How does a small helical protein grip a hydrophobic patch ringed by charges and histidines? It has to cover the nonpolar side chains while leaving their polar neighbours either water or a suitable partner. That is the problem at this site on an NADPH-dependent FMN reductase-like domain-containing protein from Bacillales.

The target sequence is: MHITLIAGSNRHHAISTSILRYIENLLKSNNIPVSFIDLAAVQLPLFSPDSEVVPKEAELLITSVEHADGIILGTPEYHGSISGTLKNALDYLDNRHVAGKPFLTVSSAGGPLGVSSLLHLQSIIRNLHGIHCPEWISVGEGQSIFDPNGLPQDKEILGRIDQAVERFIALVKKLGHDSKHSEKVMMET

The starting minibinder, 63 residues long, is: DEDEDEEEKELFRELASAAFALAAEVAEEEEEGDGENAEELKKEADELFDAAYDFYKRRRRRR

Folding the sequences together gives this model.
Amino acid sequence: MHITLIAGSNRHHAISTSILRYIENLLKSNNIPVSFIDLAAVQLPLFSPDSEVVPKEAELLITSVEHADGIILGTPEYHGSISGTLKNALDYLDNRHVAGKPFLTVSSAGGPLGVSSLLHLQSIIRNLHGIHCPEWISVGEGQSIFDPNGLPQDKEILGRIDQAVERFIALVKKLGHDSKHSEKVMMET
Amino acid sequence: DEDEDEEEKELFRELASAAFALAAEVAEEEEEGDGENAEELKKEADELFDAAYDFYKRRRRRR
Repeated sequence: MHITLIAGSNRHHAISTSILRYIENLLKSNNIPVSFIDLAAVQLPLFSPDSEVVPKEAELLITSVEHADGIILGTPEYHGSISGTLKNALDYLDNRHVAGKPFLTVSSAGGPLGVSSLLHLQSIIRNLHGIHCPEWISVGEGQSIFDPNGLPQDKEILGRIDQAVERFIALVKKLGHDSKHSEKVMMET
Repeated sequence: DEDEDEEEKELFRELASAAFALAAEVAEEEEEGDGENAEELKKEADELFDAAYDFYKRRRRRR
């Protein structure tokens, strides 16, 4: 099992990125291999359908997603939607890369909750033929999940994150097992 | 071929994951203001990105 995390903020140390770093550590502590793509650190050119060449960073992101059994997306909420940085990364993807794969979504908002961005992600994932995990993670303004040193401090929010991740991993195991069996049978005949 | 393909996928994931991880470390070093260390790490990250990309391109040329 391999999980790819995409941190969709273009701000270093964003709240949504910190949540994904927490999830990364949780997965690693359970011996689950991860790839962490920080879009604040890896700049992707604006997607263009007219471009004949896909940049190397975008090719590596696409292939990392294609080789993953499950994907975790994190984003701040900008204007009731996902970041432009995350949307640009998703524009490089095709249903061939992600169809039938489970997604866990994470949003941080400046308002009460980041539900609008999560609904937009659900629509994007459905259009890509991905499977949106029923659980999602929403953190609103004024929720202090981590202390100034980045250590977890809100047990209730962290408990919700842990539970959502646990259920997501259970979904990944079920879907990845069936997908790999079907693929092997087809290739062997 | 299937065993070889799975081994190649794992190697790609390791190279790409290392390249992405090093890019995040470069961004950290740039924020801390250690420009010489950040520049050295950036060269290493570029080499890892190139290695992963060349491995990916080699597969596509064969198939």

All structures and binding effects here come from a computer model and its scoring of the interface, with nothing measured.

## Variant 1: both helices

What does A18G/A27L/G35L/Y56E do to the starting design? Binder A27 rests on target A41, and binder Y56 lies against target E59 and T63, hydrogen bonding to the glutamate. The binder's A18 and G35 make no steady contact.

The modelled interaction gets much weaker. No reliable binding pose emerges, so contacts cannot tell us which substitution is responsible.

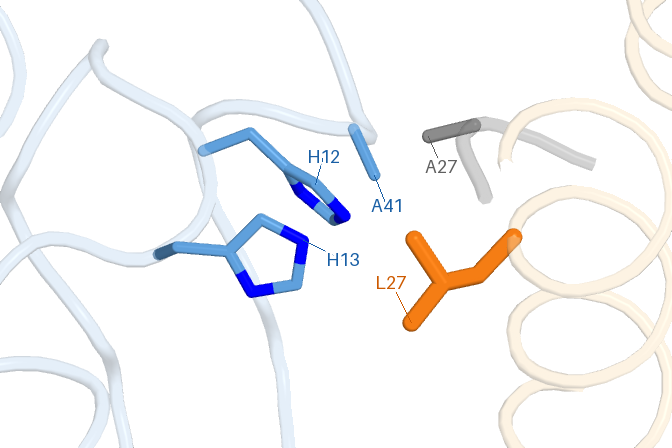
A27L is laid onto the earlier design's pose near target H12, H13 and A41, with the old side chain gray, the new one orange and target residues blue. Only one of the repeated predictions is pictured each time, with dashes for its possible hydrogen bonds; the discussion ignores those that don't recur across predictions.

## Variant 2: a ring beside a strand

Does E2Y/S17F/A27K help? Binder S17 hydrogen bonds to the backbone of target V34 and touches S35. Binder A27 meets target A41, while binder E2 has no regular partner.

This variant is predicted to bind far more weakly than the start and cannot be placed with confidence. Phenylalanine cannot supply serine's side-chain hydrogen bond, which may contribute.

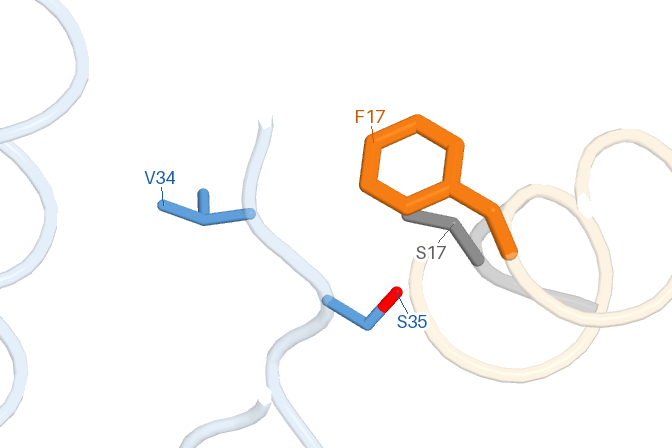
S17F is shown with target V34 and S35.

## Variant 3: glycine and leucine

What about K9G/F49L? Binder K9 leans on target H67, and binder F49 covers target V42, E57 and L60.

The pair is predicted to destabilize the complex greatly, leaving its geometry uncertain. Flexible glycine may loosen the first helix while giving up a contact, but its effect cannot be separated from leucine's.

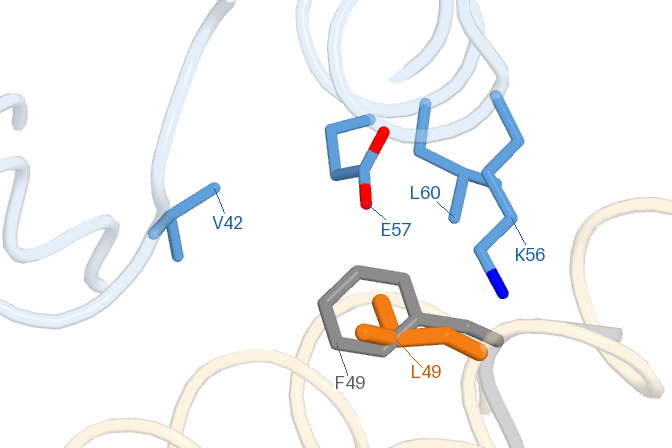
F49L appears beside target V42, K56, E57 and L60.

## Variant 4: two phenylalanines

How does F20L/A23G/E28I/F49A fare? Binder F20 nestles among target I37, V42, L60 and L61, and binder F49 meets target V42, E57 and L60. Binder A23 grazes target A41 and V42, as binder E28 does target H12 and H13.

It is far inferior to the start by the score, with no dependable pose. Shrinking both rings plausibly leaves the hydrophobic patch poorly covered.

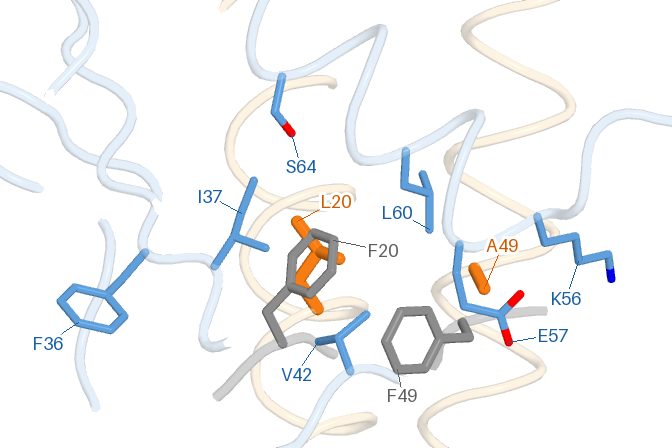
F20L and F49A are drawn with target residues including I37, V42 and L60.

## Variant 5: trading charges and rings

What follows from R13F/A24S/Y56E? Binder R13 touches target H2 and H67, hydrogen bonding to the latter's backbone. Binder A24 skims target R21 and A41, and binder Y56 bonds to target E59 and touches T63.

The modelled interaction gets stronger, and this becomes the running best. Binder F13 lies across target H2, P33, V34 and S35, and binder S24 hydrogen bonds to target R21. Binder E56 touches target T63 and bonds to H67. Elsewhere, binder E10 reaches target H2, and binder R60 bonds to target T63. Both the ring's coverage and the new polar pairings may help.

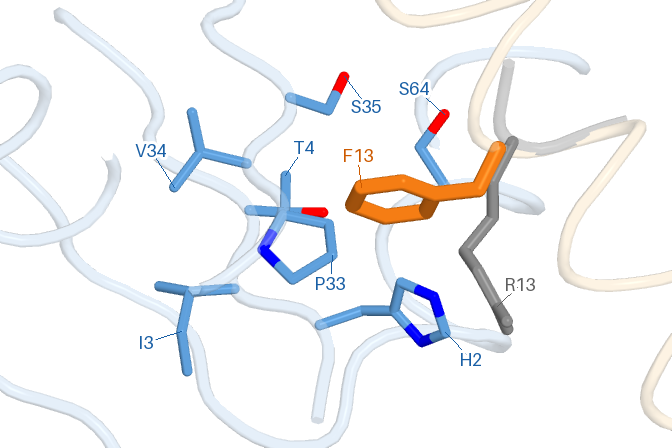
R13F is shown with target residues including H2, P33, V34 and S35.

## Variant 6: branched side chains

Can aliphatic groups do the work in F13L/F20L/A52V? Binder F13 covers the target surface around H2 and S35, binder F20 occupies the hydrophobic patch, and binder A52 touches target L60.

Predicted binding is much weaker than for the running best, and no arrangement is convincing. Leucine keeps the hydrophobicity but may lack the reach and flat face of the rings.

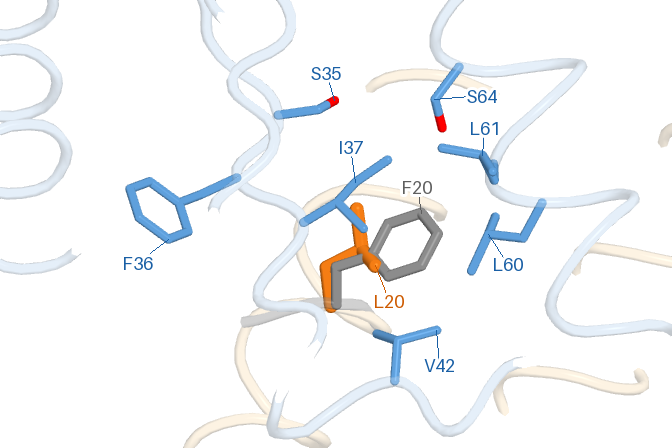
F20L appears among target residues including I37, V42, L60 and L61.

## Variant 7: a pair of tyrosines

Where does E10Y/F20Y/E28G/F49M lead? Binder E10 hydrogen bonds to target H2, binder F20 sits in the patch, and binder F49 now meets target K56, E57 and L60. Binder E28 has no lasting contact.

These substitutions are predicted to weaken binding sharply, and the pose is unresolved. One possible cost is burying the hydroxyl of binder Y20 among side chains that cannot hydrogen bond.

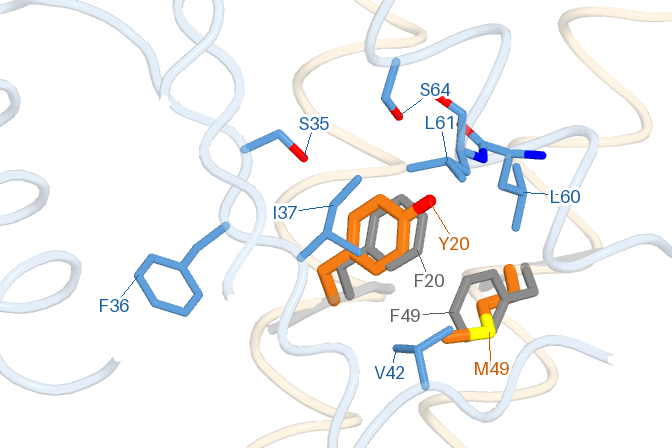
F20Y and F49M are shown near target I37, V42, L60 and L61.

## Variant 8: redistributing bulk

What happens with F12G/S24Y/F49I/D50G? Binder F12 spans target L60, T63 and H67, and binder S24 bonds to target R21. Binder F49 contacts target K56, E57 and L60, while binder D50 forms a salt bridge with that lysine.

The variant is inferior by the score. Binder Y24 lies against target R21 and D38, and binder I49 retains target K56 and L60, but the glycines only brush the surface. Although binder F13 gains target H67, the lost packing and polar bonds probably outweigh the additions.

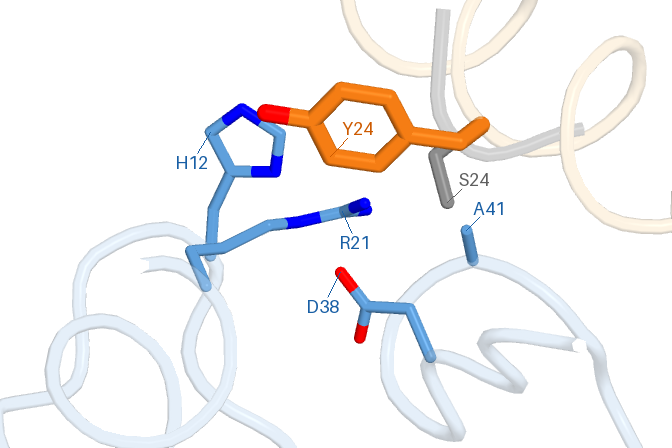
S24Y is drawn with target H12, R21, D38 and A41.

## Variant 9: amides and long chains

How does the site receive F20N/E31Q/A52M/Y53R? Binder F20 fills the patch, binder E31 and A52 touch target H12 and L60 respectively, and binder Y53 lies along target K56 and E59.

The modelled interaction gets far weaker, with no trustworthy placement. Asparagine at binder position 20 is a likely contributor, since an amide gives up water for little return in nonpolar surroundings.

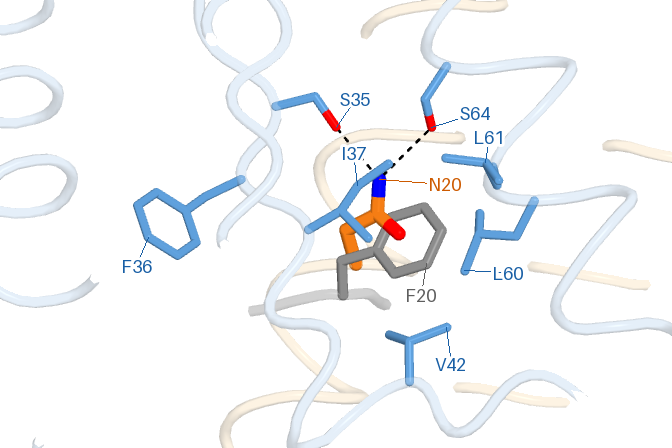
F20N appears with target residues including I37, V42, L60 and L61.

## Variant 10: asparagine and methionines

What would you expect of S17N/A18G/E31M/K57M? In the running best, binder S17 touches target S35 and binder E31 touches target H12. Binder A18 and K57 lack steady partners.

The set is predicted to stabilize the complex and is carried forward. Binder N17 hydrogen bonds to target S35 and the V34 backbone, suggesting that an amide suits this strand. Binder M31 meets target H12 and H13, and binder M57 meets target E59. Binder F12 and F13 both gain target S64, with F13 also exchanging target P33 for H67, while binder E10 releases target H2. No single substitution can claim the gain.

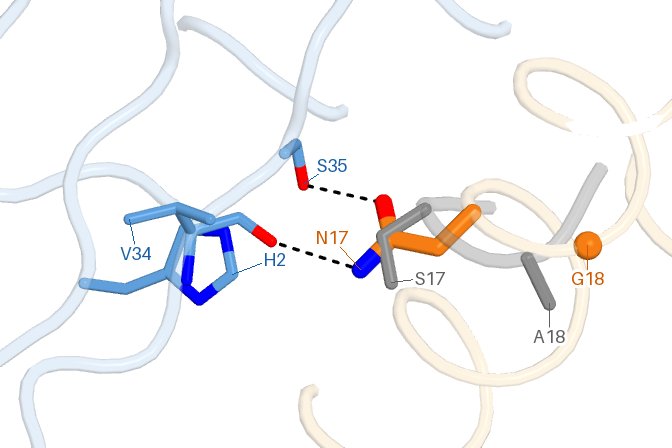
S17N and A18G are shown near target H2, V34 and S35.

## Variant 11: one ring in, one out

Which way does A27Y/N37R/E47V/F49V go? Binder A27 touches only target A41, whereas binder F49 reaches target V42, K56, E57 and L60. Binder N37 and E47 make no sustained contact.

It is predicted to bind more tightly and becomes the running best. Binder Y27 rests on target H12, A40 and A41 and hydrogen bonds to the H12 backbone. Binder V49 keeps target K56 and L60, though binder D46 loses a salt bridge to that lysine. Tyrosine's hold on the loops may more than repay these losses.

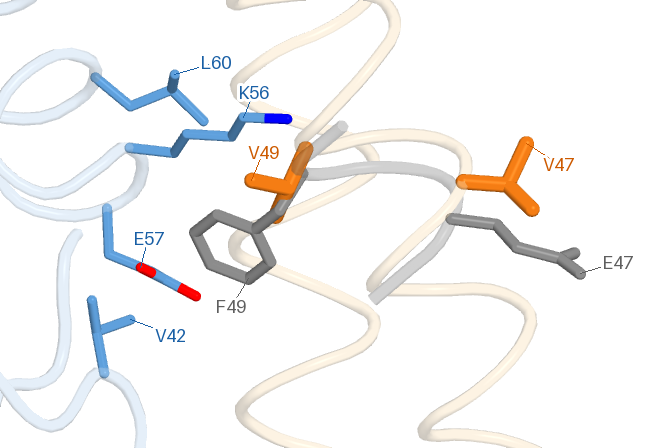
F49V and E47V are drawn with target V42, K56, E57 and L60.

## Variant 12: different aromatics

Does D1S/F13W/K42R/Y53H change the fit? Binder F13 contacts target H2, S64 and H67, and binder Y53 contacts target K56 and E59. Binder D1 and K42 have no regular target partners.

The modelled interaction gets weaker. Binder W13 adds target S35 and A68 and a hydrogen bond to H2, but binder H53 keeps only target K56. Binder V49 and A52 lose target L60, and binder M57 loses target E59. Gains on the first helix seem to be outweighed by losses on the second.

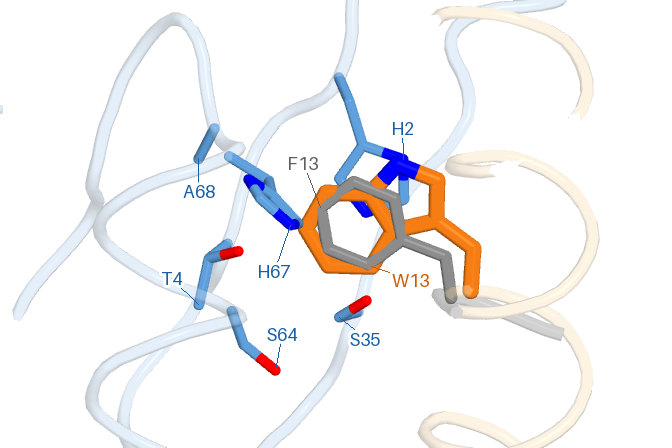
F13W appears with target H2, T4, S35, S64, H67 and A68.

## Variant 13: outside the contacts

Can D1S/V26A matter, when neither binder D1, at the chain's tip, nor V26, in the first helix, steadily touches the target?

The variant is superior by the score, and both substitutions are kept. Neither new residue engages the target, so the contacts do not explain the gain.

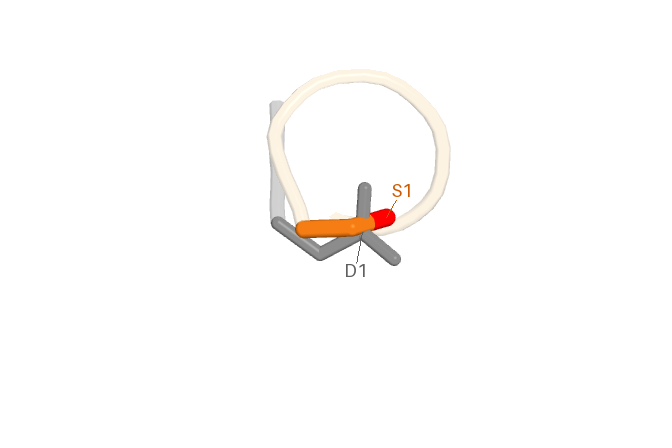
D1S is shown with no target residue close enough to draw.

## Variant 14: three charges

And what of E44Q/D54N/R58G, which neutralizes three residues of the binder's second helix that lack steady target contacts?

Predicted binding is essentially unchanged, and the running best stays. The replacements find no partners either, suggesting that these charges together matter little to the interface.

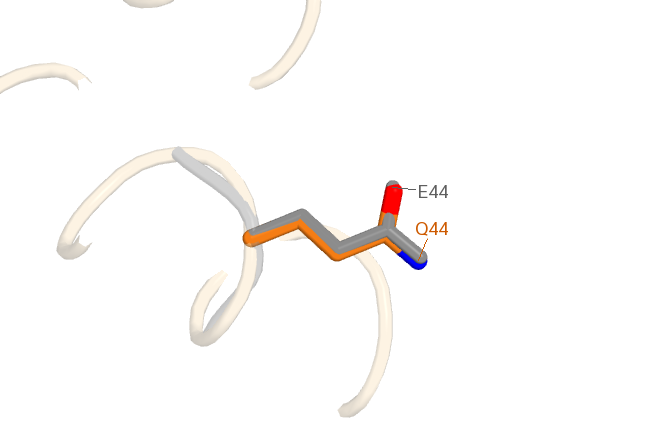
E44Q is shown without any target residue in drawing range.

## Variant 15: placing charges

How does E28D/A52K/M57E compare? Binder E28 now hydrogen bonds to target H12, binder A52 sits against target L60, and binder M57 rests on target E59.

It is predicted to destabilize the complex severely. The shorter binder D28 scarcely reaches target H12, and binder E57 makes no steady contact, perhaps repelled by target E59. Binder K52 still touches target L60, but binder A16 and V49 lose it, suggesting crowding. New contacts from binder F20 to target S64 and a hydrogen bond from binder Y53 to target E59 do not compensate.

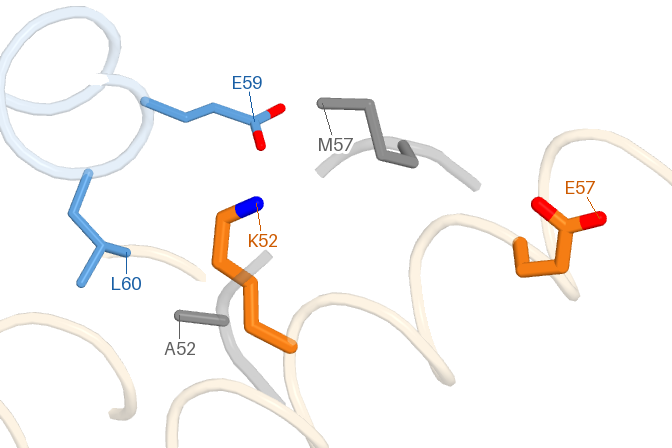
A52K and M57E are drawn beside target E59 and L60.

## Variant 16: along the first helix

What does F13S/N17S/F20V bring? Binder F13 meets target H2, S64 and H67, binder N17 bonds to target V34 and S35, and binder F20 covers target I37 and L60.

The variant is predicted to bind far more weakly, with no credible pose. Trimming three contact residues along one face probably removes too much of the helix's support.

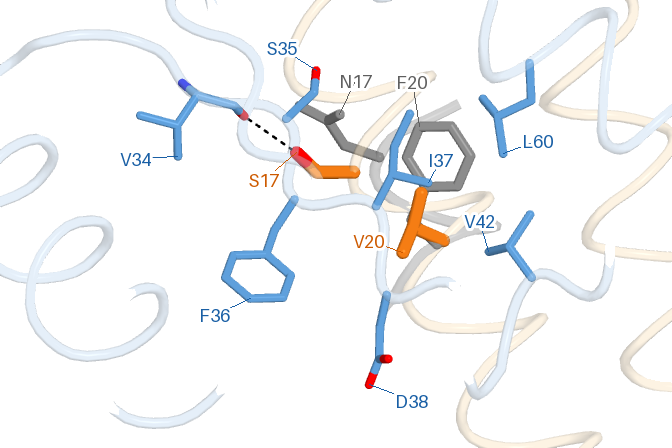
F20V and N17S appear with target residues including V34, S35, I37 and L60.

## Variant 17: along the second helix

What comes of V49F/Y53Q/E56T/R60Y? Binder V49 touches target K56 and L60, binder Y53 touches target K56 and E59, and binder E56 touches target T63. Binder R60 forms a salt bridge with target E59 and a hydrogen bond with T63.

The combination is predicted to weaken binding. Binder F49 regains target V42 and E57, binder Q53 and T56 hydrogen bond to target E59, and binder D46 pairs with target K56. Yet binder Y60 holds nothing steadily, and binder M57 loses target E59. Losing arginine's charge pairing may be the main cost.

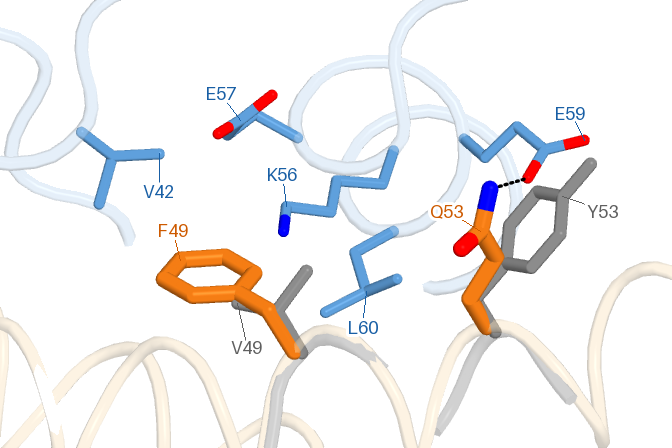
V49F and Y53Q are shown with target V42, K56, E57, E59 and L60.

## What the target asks of a binder

The overall best is variant 13, far superior to the start by the score. It carries R13F/A24S/Y56E, S17N/A18G/E31M/K57M, A27Y/N37R/E47V/F49V and D1S/V26A.

Its sequence is: SEDEDEEEKELFFELANGAFALASEAYEEEMEGDGERAEELKKEADVLVDAAYDFEMRRRRRR

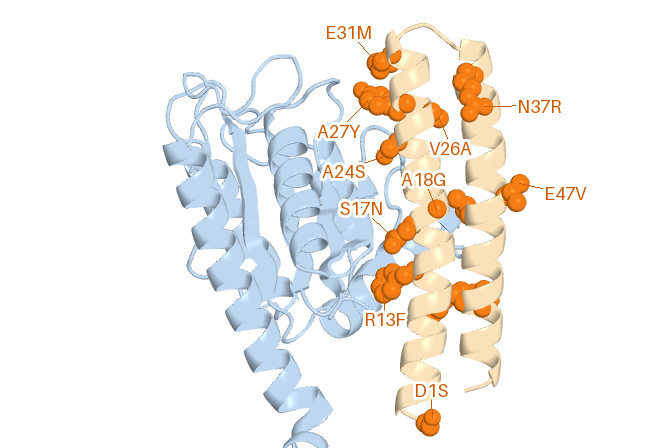
The final complex shows the target in pale blue and the binder in pale orange, with side chains that differ from the start as orange spheres.

Because substitutions come in groups, preferences at single positions remain inferences. The predictions favor a nonpolar centre, with binder F20 on target I37 and L60, and binder F12 and F13 extending the cover toward target S64 and H67. Small side chains at binder A16, V49 and A52 complete the packing around target L60, and position 49 does not require a ring.

At the rim, they favor matched polar groups: binder N17 for target V34 and S35, binder S24 for target R21, and binder Y27 and E28 for target H12. Binder D50 and R60 supply opposite charges to target K56 and E59, with binder Y53 and M57 lying alongside.

The predictions argue against replacing binder F20, since every variant that does so loses a reliable pose. They also disfavor sets that put glycine at contact positions, lysine against target L60 or an acid at binder position 57, or that gain contacts on one helix while shedding them on the other.